A tyrosine on a helix near the target's C-terminus stood out at this site, a large aromatic ring among alanines and a valine. The rest of the site came from strands of mixed hydrophobic and polar residues, plus a loop asparagine. The target was a VOC family protein from Rhizorhabdus, and the binder was a 77-residue minibinder. All structures and outcomes here were computed rather than measured, so real binding may differ.

Target sequence: MNNLLGGKFHQIAYVTADFDKGLEALRSAHGIERFLELRDIRFPIDRAGAVAHCHIALGRTGDLEIELIQPLSGAVDLYREPLGREGPLHFHHVAQRLDSLADLEALQATAKERGFAIPIDSESNGMTYFYADARATLGHYVEYIYGSPDYWAAVGAAIPEN

Starting binder: MTNKDKIIKYFAFLLMKHPWFSKETLKKLFDEYKEEIEKLDKESKKEVVDYLEKILDKLDDDIKEVVKEVIEEIKKS

Folding the sequences together gives this model.
């Protein structure tokens, strides 16, 4: 699979220096009020033990998932980079769902072959994912996710609709 | 999907992600549906409890403690 943008896009993600101000901006300016708030969470970002510590919020509007990330500590440099700019929200990445682990692995190999850095390559109970650093071409990161049908059903139940 | 099914899938999500959470955070997330669970009929509450009891032996001891607390709260509601 050679098309690095051929998966099913489902998420737009922003980073913020201040979680509550970021949530307020989404609510007051854009009408997105309902979020699953996962505060003070820690998750692996690679297979070598690096851990990101963040607040994360997830909300859905139709088929689109909105993610807000506040980096707190640990391996979060990729999330901090946009925060030197003004404003409460900074676009960070788009995410694609893939139909199989094999498709995910093929896209990761293609991204590496084409010279993209892979700052995140990890897994967590029922899903496997990586980020490609496409800032030099697209202006942002791209996330690639494989999850089982049960994983996506659970995610769908957990993330509130707006 | 029924309200009971949505709650079970939400709990499945929390338990899939439990290593991301402290015990305190996990308990707060379980409590997000407390009012909805209290409104379920007896059969639906039993289905939620049965789900949680089925997976208990697969959980680490401290997570198991949190889930047992949730089970007891549902049984009393």
């Amino acid at each position: 699979m050679n098309n690095l943008l051929g998966g099913k896009f489902h998420q737009i993600a922003y980073v913020t220096a201040d979680f509550d101000k970021g949530l307020e901006a989404l609510r007051s300016a854009h009408g997105i009020e309902r979020f699953l708030e996962l505060r003070d969470i820690r998750f692996p970002i690679d297979r070598a033990g690096a851990v990101a510590h963040c607040h994360i919020a997830l909300g859905r509007t139709g088929d689109l998932e909105i993610e807000l990330i506040q980096p707190l500590s640990g391996a979060v440099d990729l999330y901090r980079e946009p925060l030197g700019r003004e404003g409460p929200l900074h676009f960070h990445h788009v995410a694609q769902r893939l139909d199989s682990l094999a498709d995910l692995e093929a896209l990761q190999a293609t991204a590496k072959e084409r010279g993209f850095a892979i700052p995140i390559d990890s897994e967590s109970n029922g899903m496997t994912y990586f980020y490609a650093d496409a800032r030099a071409t697209l202006g942002h990161y791209v996330e690639y996710i494989y999850g089982s049908p049960d994983y996506w059903a659970a995610v769908g139940a957990a993330i509130p609709e707006n | 999907m029924t309200n009971k099914d949505k709650i079970i899938k939400y709990f499945a999500f929390l338990l899939m992600k439990h290593p991301w959470f402290s015990k305190e955070t996990l308990k707060k997330l379980f409590d997000e549906y407390k009012e909805e669970i209290e409104k379920l009929d007896k059969e639906s509450k039993k289905e939620v409890v049965d789900y949680l009891e089925k997976i208990l032996d697969k959980l680490d001891d401290d997570i198991k403690e949190v889930v047992k607390e949730v089970i007891e709260e549902i049984k009393k509601s």

At the start, the binder's first helix supplied most of the interface. Its K9 and Y10 rested on target A157 and A158 respectively, while F13 lay against target L36, A154, V155 and A158. Binder M16 touched target Y151 and A154 and made a backbone hydrogen bond to N125, and binder K17 leaned on target Y151 and hydrogen-bonded to it. Binder W20 sat against target I41, F43 and S124, its backbone bonded to that of R42. Beyond the helix, binder F21 in a loop covered target L38 and I41, and L29 in the binder's second helix also reached L38. Each mutant was made from, and compared with, the best design up to that point, which I'll call the parent.

Y10->L was predicted to come out far behind the parent if tested. The tyrosine had rested on target A158, but with leucine there the binder could not be placed reliably on the target. Leucine is hydrophobic and usually comfortable in a helix, so this was no obvious chemical mismatch, and there were no trustworthy new contacts to explain it.

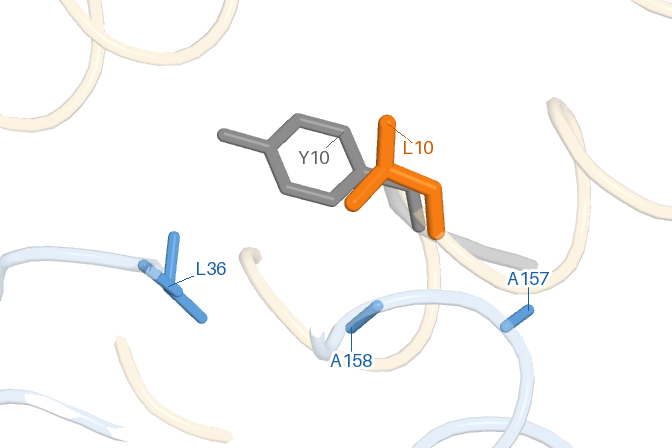
Binder Y10->L near target L36, A157 and A158, with the old side chain in gray, the new one in orange and target residues in blue. Throughout, dashed lines are the polar contacts of just the one model drawn; the discussion ignores those that don't recur across predictions.

For the Y10->A mutant, the predicted affinity improved greatly. Where the tyrosine had touched target A158, the alanine lay against both A157 and A158. Those target residues offer only methyl groups, so a plausible reading is that a very short side chain let the helices nest closely. Size alone could not be the whole story, since leucine is smaller than tyrosine and had fared much worse; shape probably mattered too. This mutant became the parent.

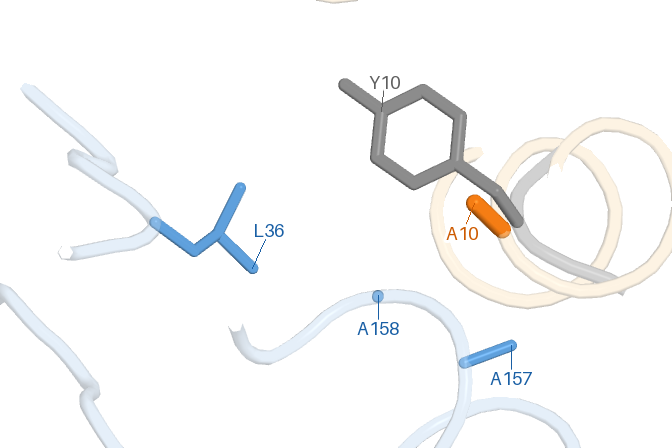
Binder Y10->A beside target L36, A157 and A158.

With A10->L and F13->V engineered in together, the target was expected to find the binder a far looser partner. In the parent, A10 met target A157 and A158, and F13 spanned from the strand residue L36 to the target helix. The mutant had no dependable bound arrangement. Valine has less reach than phenylalanine and is less suited to a helix, but leucine at position 10 had already done badly alone, so the blame could not be divided.

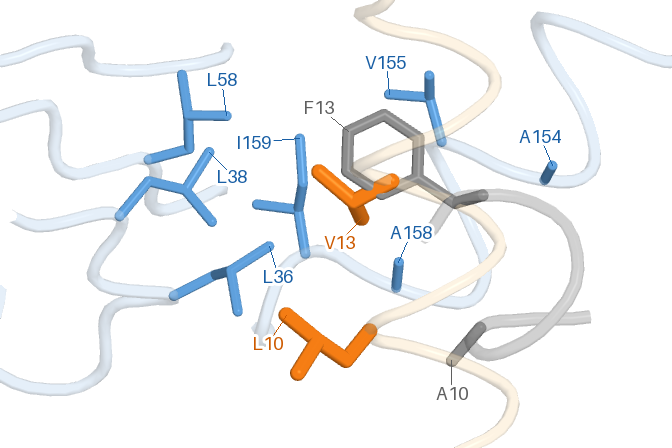
Binder A10->L and F13->V, shown with target L36, L38, A154, V155 and A158.

Carrying F13->E and W20->N, the modelled complex appeared far less stable than the parent's, and its geometry was uncertain. F13 had covered the hydrophobic surface around target L36 and V155, and W20 the one around I41 and F43. A carboxylate and a small amide are costly to pull out of water and offer little to such surfaces, which likely explained the loss, though neither mutation was made alone.

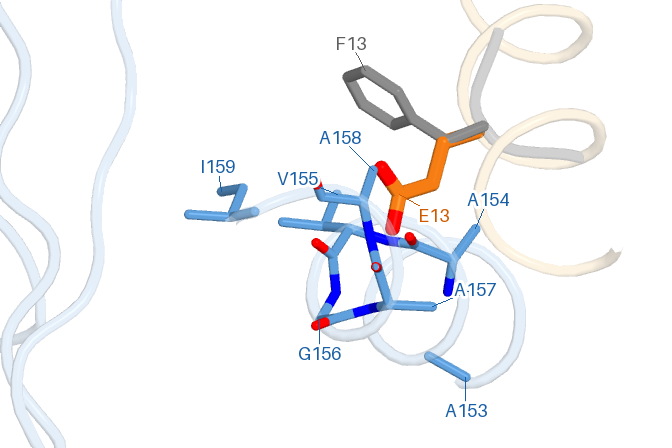
Binder F13->E, with the mutant laid onto the parent's pose, beside target residues A153 through I159.

After M16->Y, the binder was predicted to hold the target much more loosely than the parent did. The tyrosine kept methionine's backbone hydrogen bond to target N125 and its contacts with Y151 and A154, and added packing against N125 and G126. Elsewhere, binder W20 reached target M127, while binder K17 lost a hydrogen bond that it made to target S124 in the parent. The rigid ring may have disturbed its neighbours in a way that flexible methionine did not.

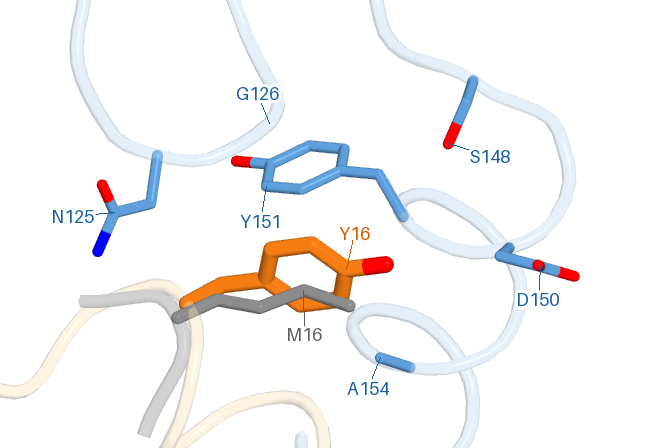
Binder M16->Y among target N125, G126, Y151 and A154.

Put to the test, W20->Y was expected to finish behind the parent. Tyrosine preserved the backbone bond with target R42 and the contacts with I41 and S124. It also gained packing against R42, P44 and N125, along with hydrogen bonds to N125. However, it no longer touched target F43, and binder M16 and L29 came away from target A154 and L38 respectively. My inference is that the new polar contacts did not repay the hydrophobic fit that the larger indole had supported.

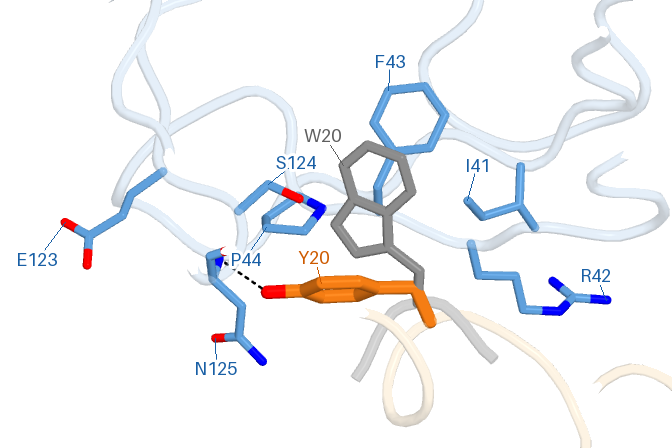
Binder W20->Y with target I41, R42, F43, P44, S124 and N125.

For L29->R, the computed affinity declined steeply. The leucine had reached from the binder's second helix to target L38, and the arginine mutant gave no convincing docked structure. Replacing a leucine-to-leucine contact with a long, charged side chain probably spoiled a nonpolar part of the interface.

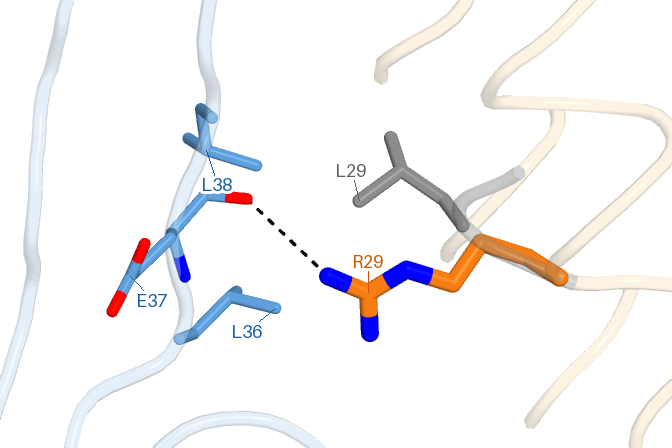
Binder L29->R next to target L36, E37 and L38.

Building in A10->I and F13->I was predicted to give the target a much looser partner. No reliable complex emerged to show what became of the alanine's fit against target A157 and A158, or of the ring's contacts around L36 and V155. Both replacements were hydrophobic, so greasiness alone was evidently not enough. Isoleucine branches right beside the backbone, which could have been awkward at either helical position.

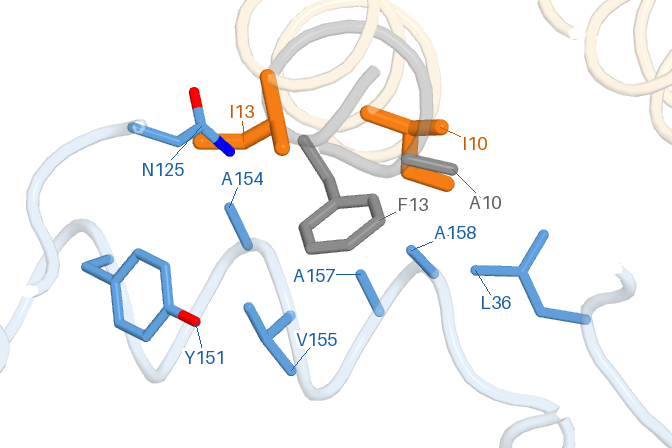
Binder A10->I and F13->I, shown with target L36, Y151, A154, V155, A157 and A158.

With K9->A and A12->E, the complex looked far less stable than the parent's in the prediction. Binder K9 had only grazed target A153, A154 and A157, and the alanine still brushed A154 and A157. Binder A12 had been in faint contact with target A154, whereas the glutamate found no consistent partner. These small contact changes did not explain so large a drop. The pair did make this stretch of helix more negative, but any role for charge remained a guess.

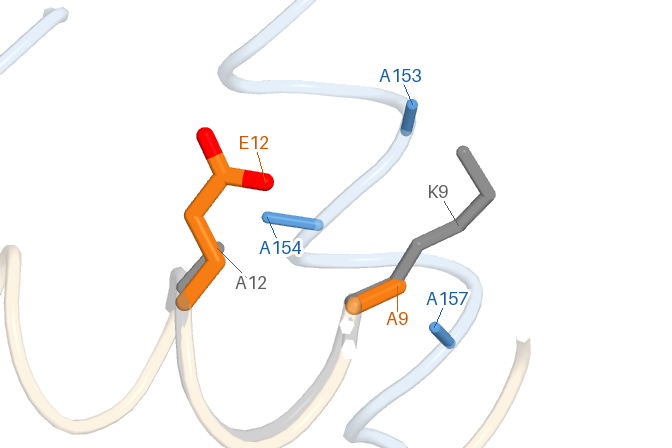
Binder K9->A and A12->E opposite target A153, A154 and A157.

After K6->I and W20->Q, the binder's modelled grip was far weaker than the parent's. Isoleucine at position 6, early in the first helix, lay against target A157 just as lysine had. Glutamine kept the backbone bond to target R42 and the contact with I41, but gave up F43 and S124. Binder M16 also traded packing against target A154 for N125, and binder K17 lost its hydrogen bond to target Y151. The contacts made the missing indole the likelier cause, without clearing I6.

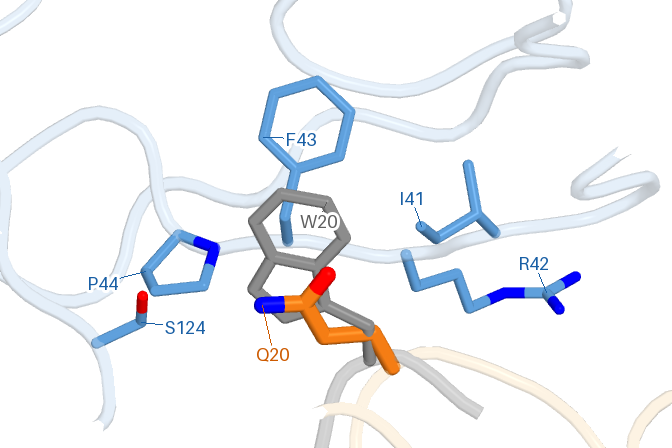
Binder W20->Q beside target I41, R42, F43 and S124.

W20->E, tested alone, was predicted to trail the parent by a wide margin. The tryptophan had covered target I41, F43 and S124, and with glutamate the binder found no well-defined position. In principle glutamate could still make the backbone bond to target R42, and even pair with its positive charge, but that apparently could not substitute for a broad nonpolar ring.

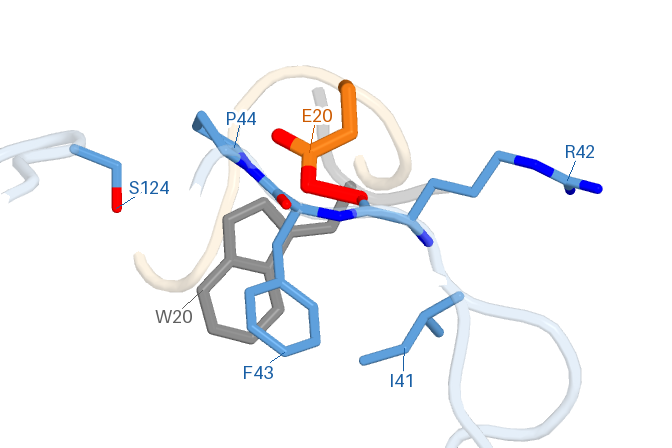
Binder W20->E with target I41, R42, F43, P44 and S124.

For the mutant combining F13->W and P19->D, the predicted affinity improved. Tryptophan retained phenylalanine's contacts with target L36, A154, V155 and A158 and extended to L38 and Y151, apparently filling more of the space between strand and helix. Near the end of the binder's first helix, proline had just skimmed target R42, and aspartate skimmed R42 and N125. Binder W20 also gained a hydrogen bond to target S124. The larger ring looked like the main contributor, though this pair could not establish that. Both mutations joined A10 in the new parent.

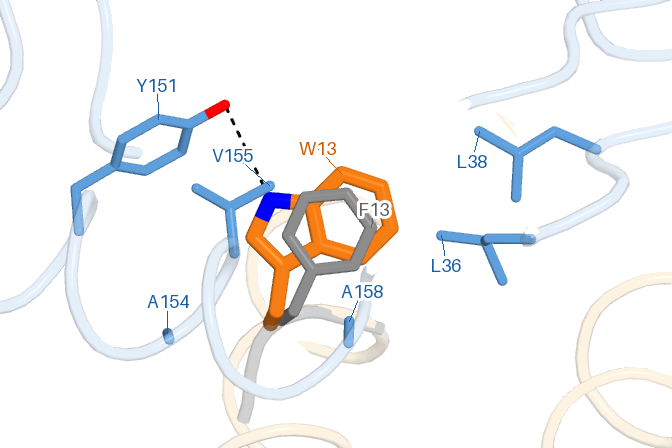
Binder F13->W among target L36, L38, Y151, A154, V155 and A158.

When M16->Y was engineered into this parent, the target was expected to find it a looser partner. Methionine's backbone hydrogen bond to target N125 gave way to tyrosine packing against N125, G126, Y151 and A154. Binder D19 picked up a hydrogen bond to target S124, while binder K17 again lost its own. That repeated loss suggested that the ring was accommodated at the expense of the neighbouring lysine.

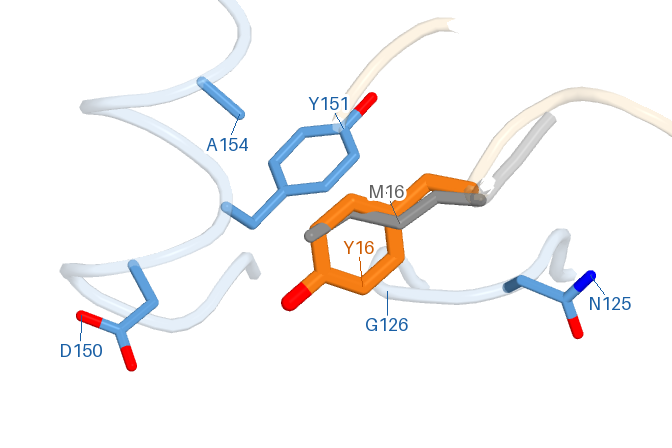
Binder M16->Y near target N125, G126, D150, Y151 and A154.

Carrying the reversion W13->F, the computed complex appeared less stable than the parent's. Phenylalanine still met target L36, A154, V155 and A158, but fell short of L38 and Y151. Because binder D19 stayed in place, this comparison isolated position 13 and showed that the tryptophan itself helped the prediction, presumably through its extra reach.

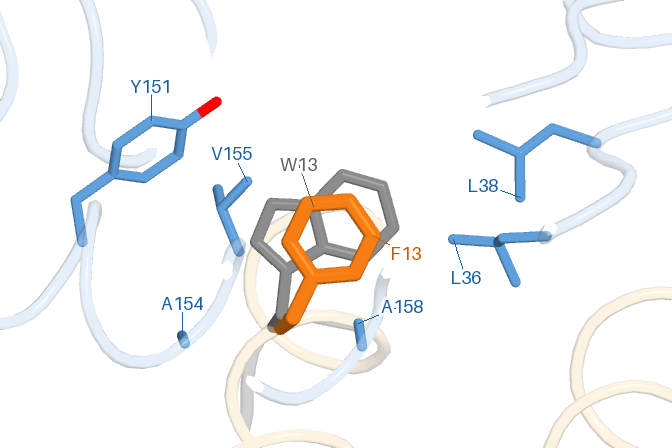
Binder W13->F, shown with target L36, L38, Y151, A154, V155 and A158.

After M16->Y and T25->D, the binder was expected to hold on far more loosely than the parent, and its placement became unreliable. In the parent, M16 made its backbone bond to target N125, and T25 on the second helix lightly touched target R39 and D40. An aspartate there might have been repelled by D40, though it might also have been attracted to R39. With the tyrosine already unfavorable alone, the aspartate's own effect stayed uncertain.

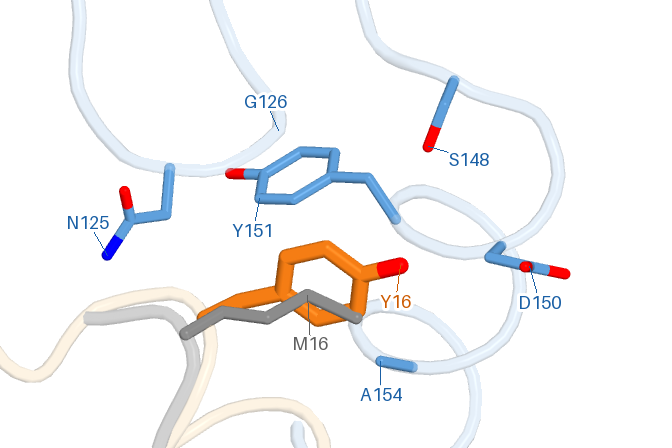
Binder M16->Y alongside target N125, G126, S148, Y151 and A154.

K9->Y was predicted to land far behind the parent in a test. The lysine had made only glancing contact with target A153, A154 and A157, while the tyrosine settled against A153 and A154. Firmer contact would normally sound helpful, so the contacts did not account for the result. Perhaps the stiff ring hindered the close approach of the helices, or the lysine's charge was useful, which would also fit the earlier mutant containing K9->A.

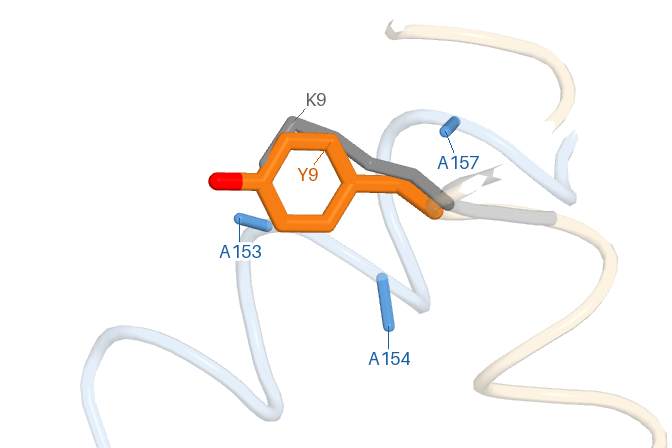
Binder K9->Y facing target A153, A154 and A157.

For K9->Y combined with T25->D, the modelled affinity fell sharply. Both original residues had been marginal contacts, K9 by the target helix and T25 by target R39 and D40, yet the mutant yielded no credible binding geometry. The tyrosine had been very costly alone, so all I could conclude was that the aspartate did not rescue it.

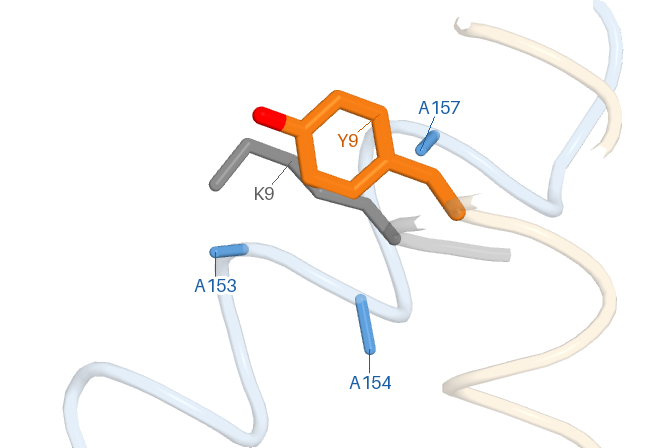
Binder K9->Y, shown with target A153, A154 and A157.

With K6->N and M16->Y introduced, the binder was predicted to be a far looser partner for the target. Asparagine brushed target A157 as lightly as lysine did in this parent. The tyrosine again exchanged the backbone bond to target N125 for packing against N125, G126, Y151 and A154, and the hydrogen bond to target S124 again passed from binder K17 to D19. The drop was larger than for M16->Y alone in the same parent. The contacts did not show why, although asparagine's weak helix preference was one possibility.

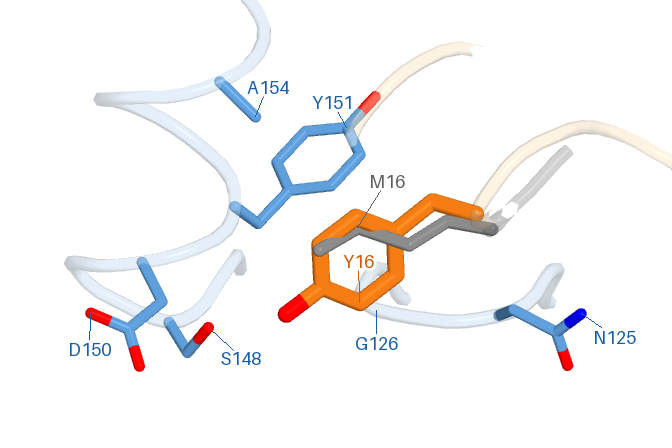
Binder M16->Y next to target N125, G126, D150, Y151 and A154.

The best design overall carried Y10->A, F13->W and P19->D. It was predicted to bind far better than the starting binder, and its interface was modelled with confidence.

Final binder: MTNKDKIIKAFAWLLMKHDWFSKETLKKLFDEYKEEIEKLDKESKKEVVDYLEKILDKLDDDIKEVVKEVIEEIKKS

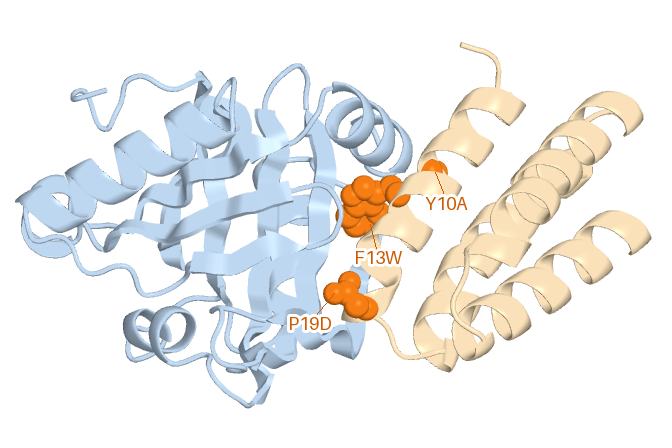
The whole final complex, with the target in pale blue, the binder in pale orange and the side chains that differ from the start as orange spheres.

Taken together, the predictions favored a binder helix with two large aromatic anchors and a very small residue facing the target's alanines. Binder position 13 did best as tryptophan, bridging target L36 and L38 to Y151, A154, V155 and A158. Position 20 also did best as tryptophan, covering target I41, F43, S124 and M127, with hydrogen bonds to S124 and the backbone of R42. Position 10 did best as alanine, close against target A158. Around these, the favored binder kept M16 with its backbone bond to target N125, K17 bonded to target S124 and Y151, and hydrophobic F21 and L29 over target L38. Binder D19 was carried along without proof of its own value.

On the binder, the predictions argued against leucine at 10, tyrosine at 9 or 16, arginine at 29, and smaller or more polar replacements at 20. Non-aromatic residues at 13 and aspartate at 25 also appeared only in mutants that fared badly, though always alongside another mutation. Extra contacts were not reliably a gain, particularly when they came at the cost of packing or hydrogen bonds that were already there.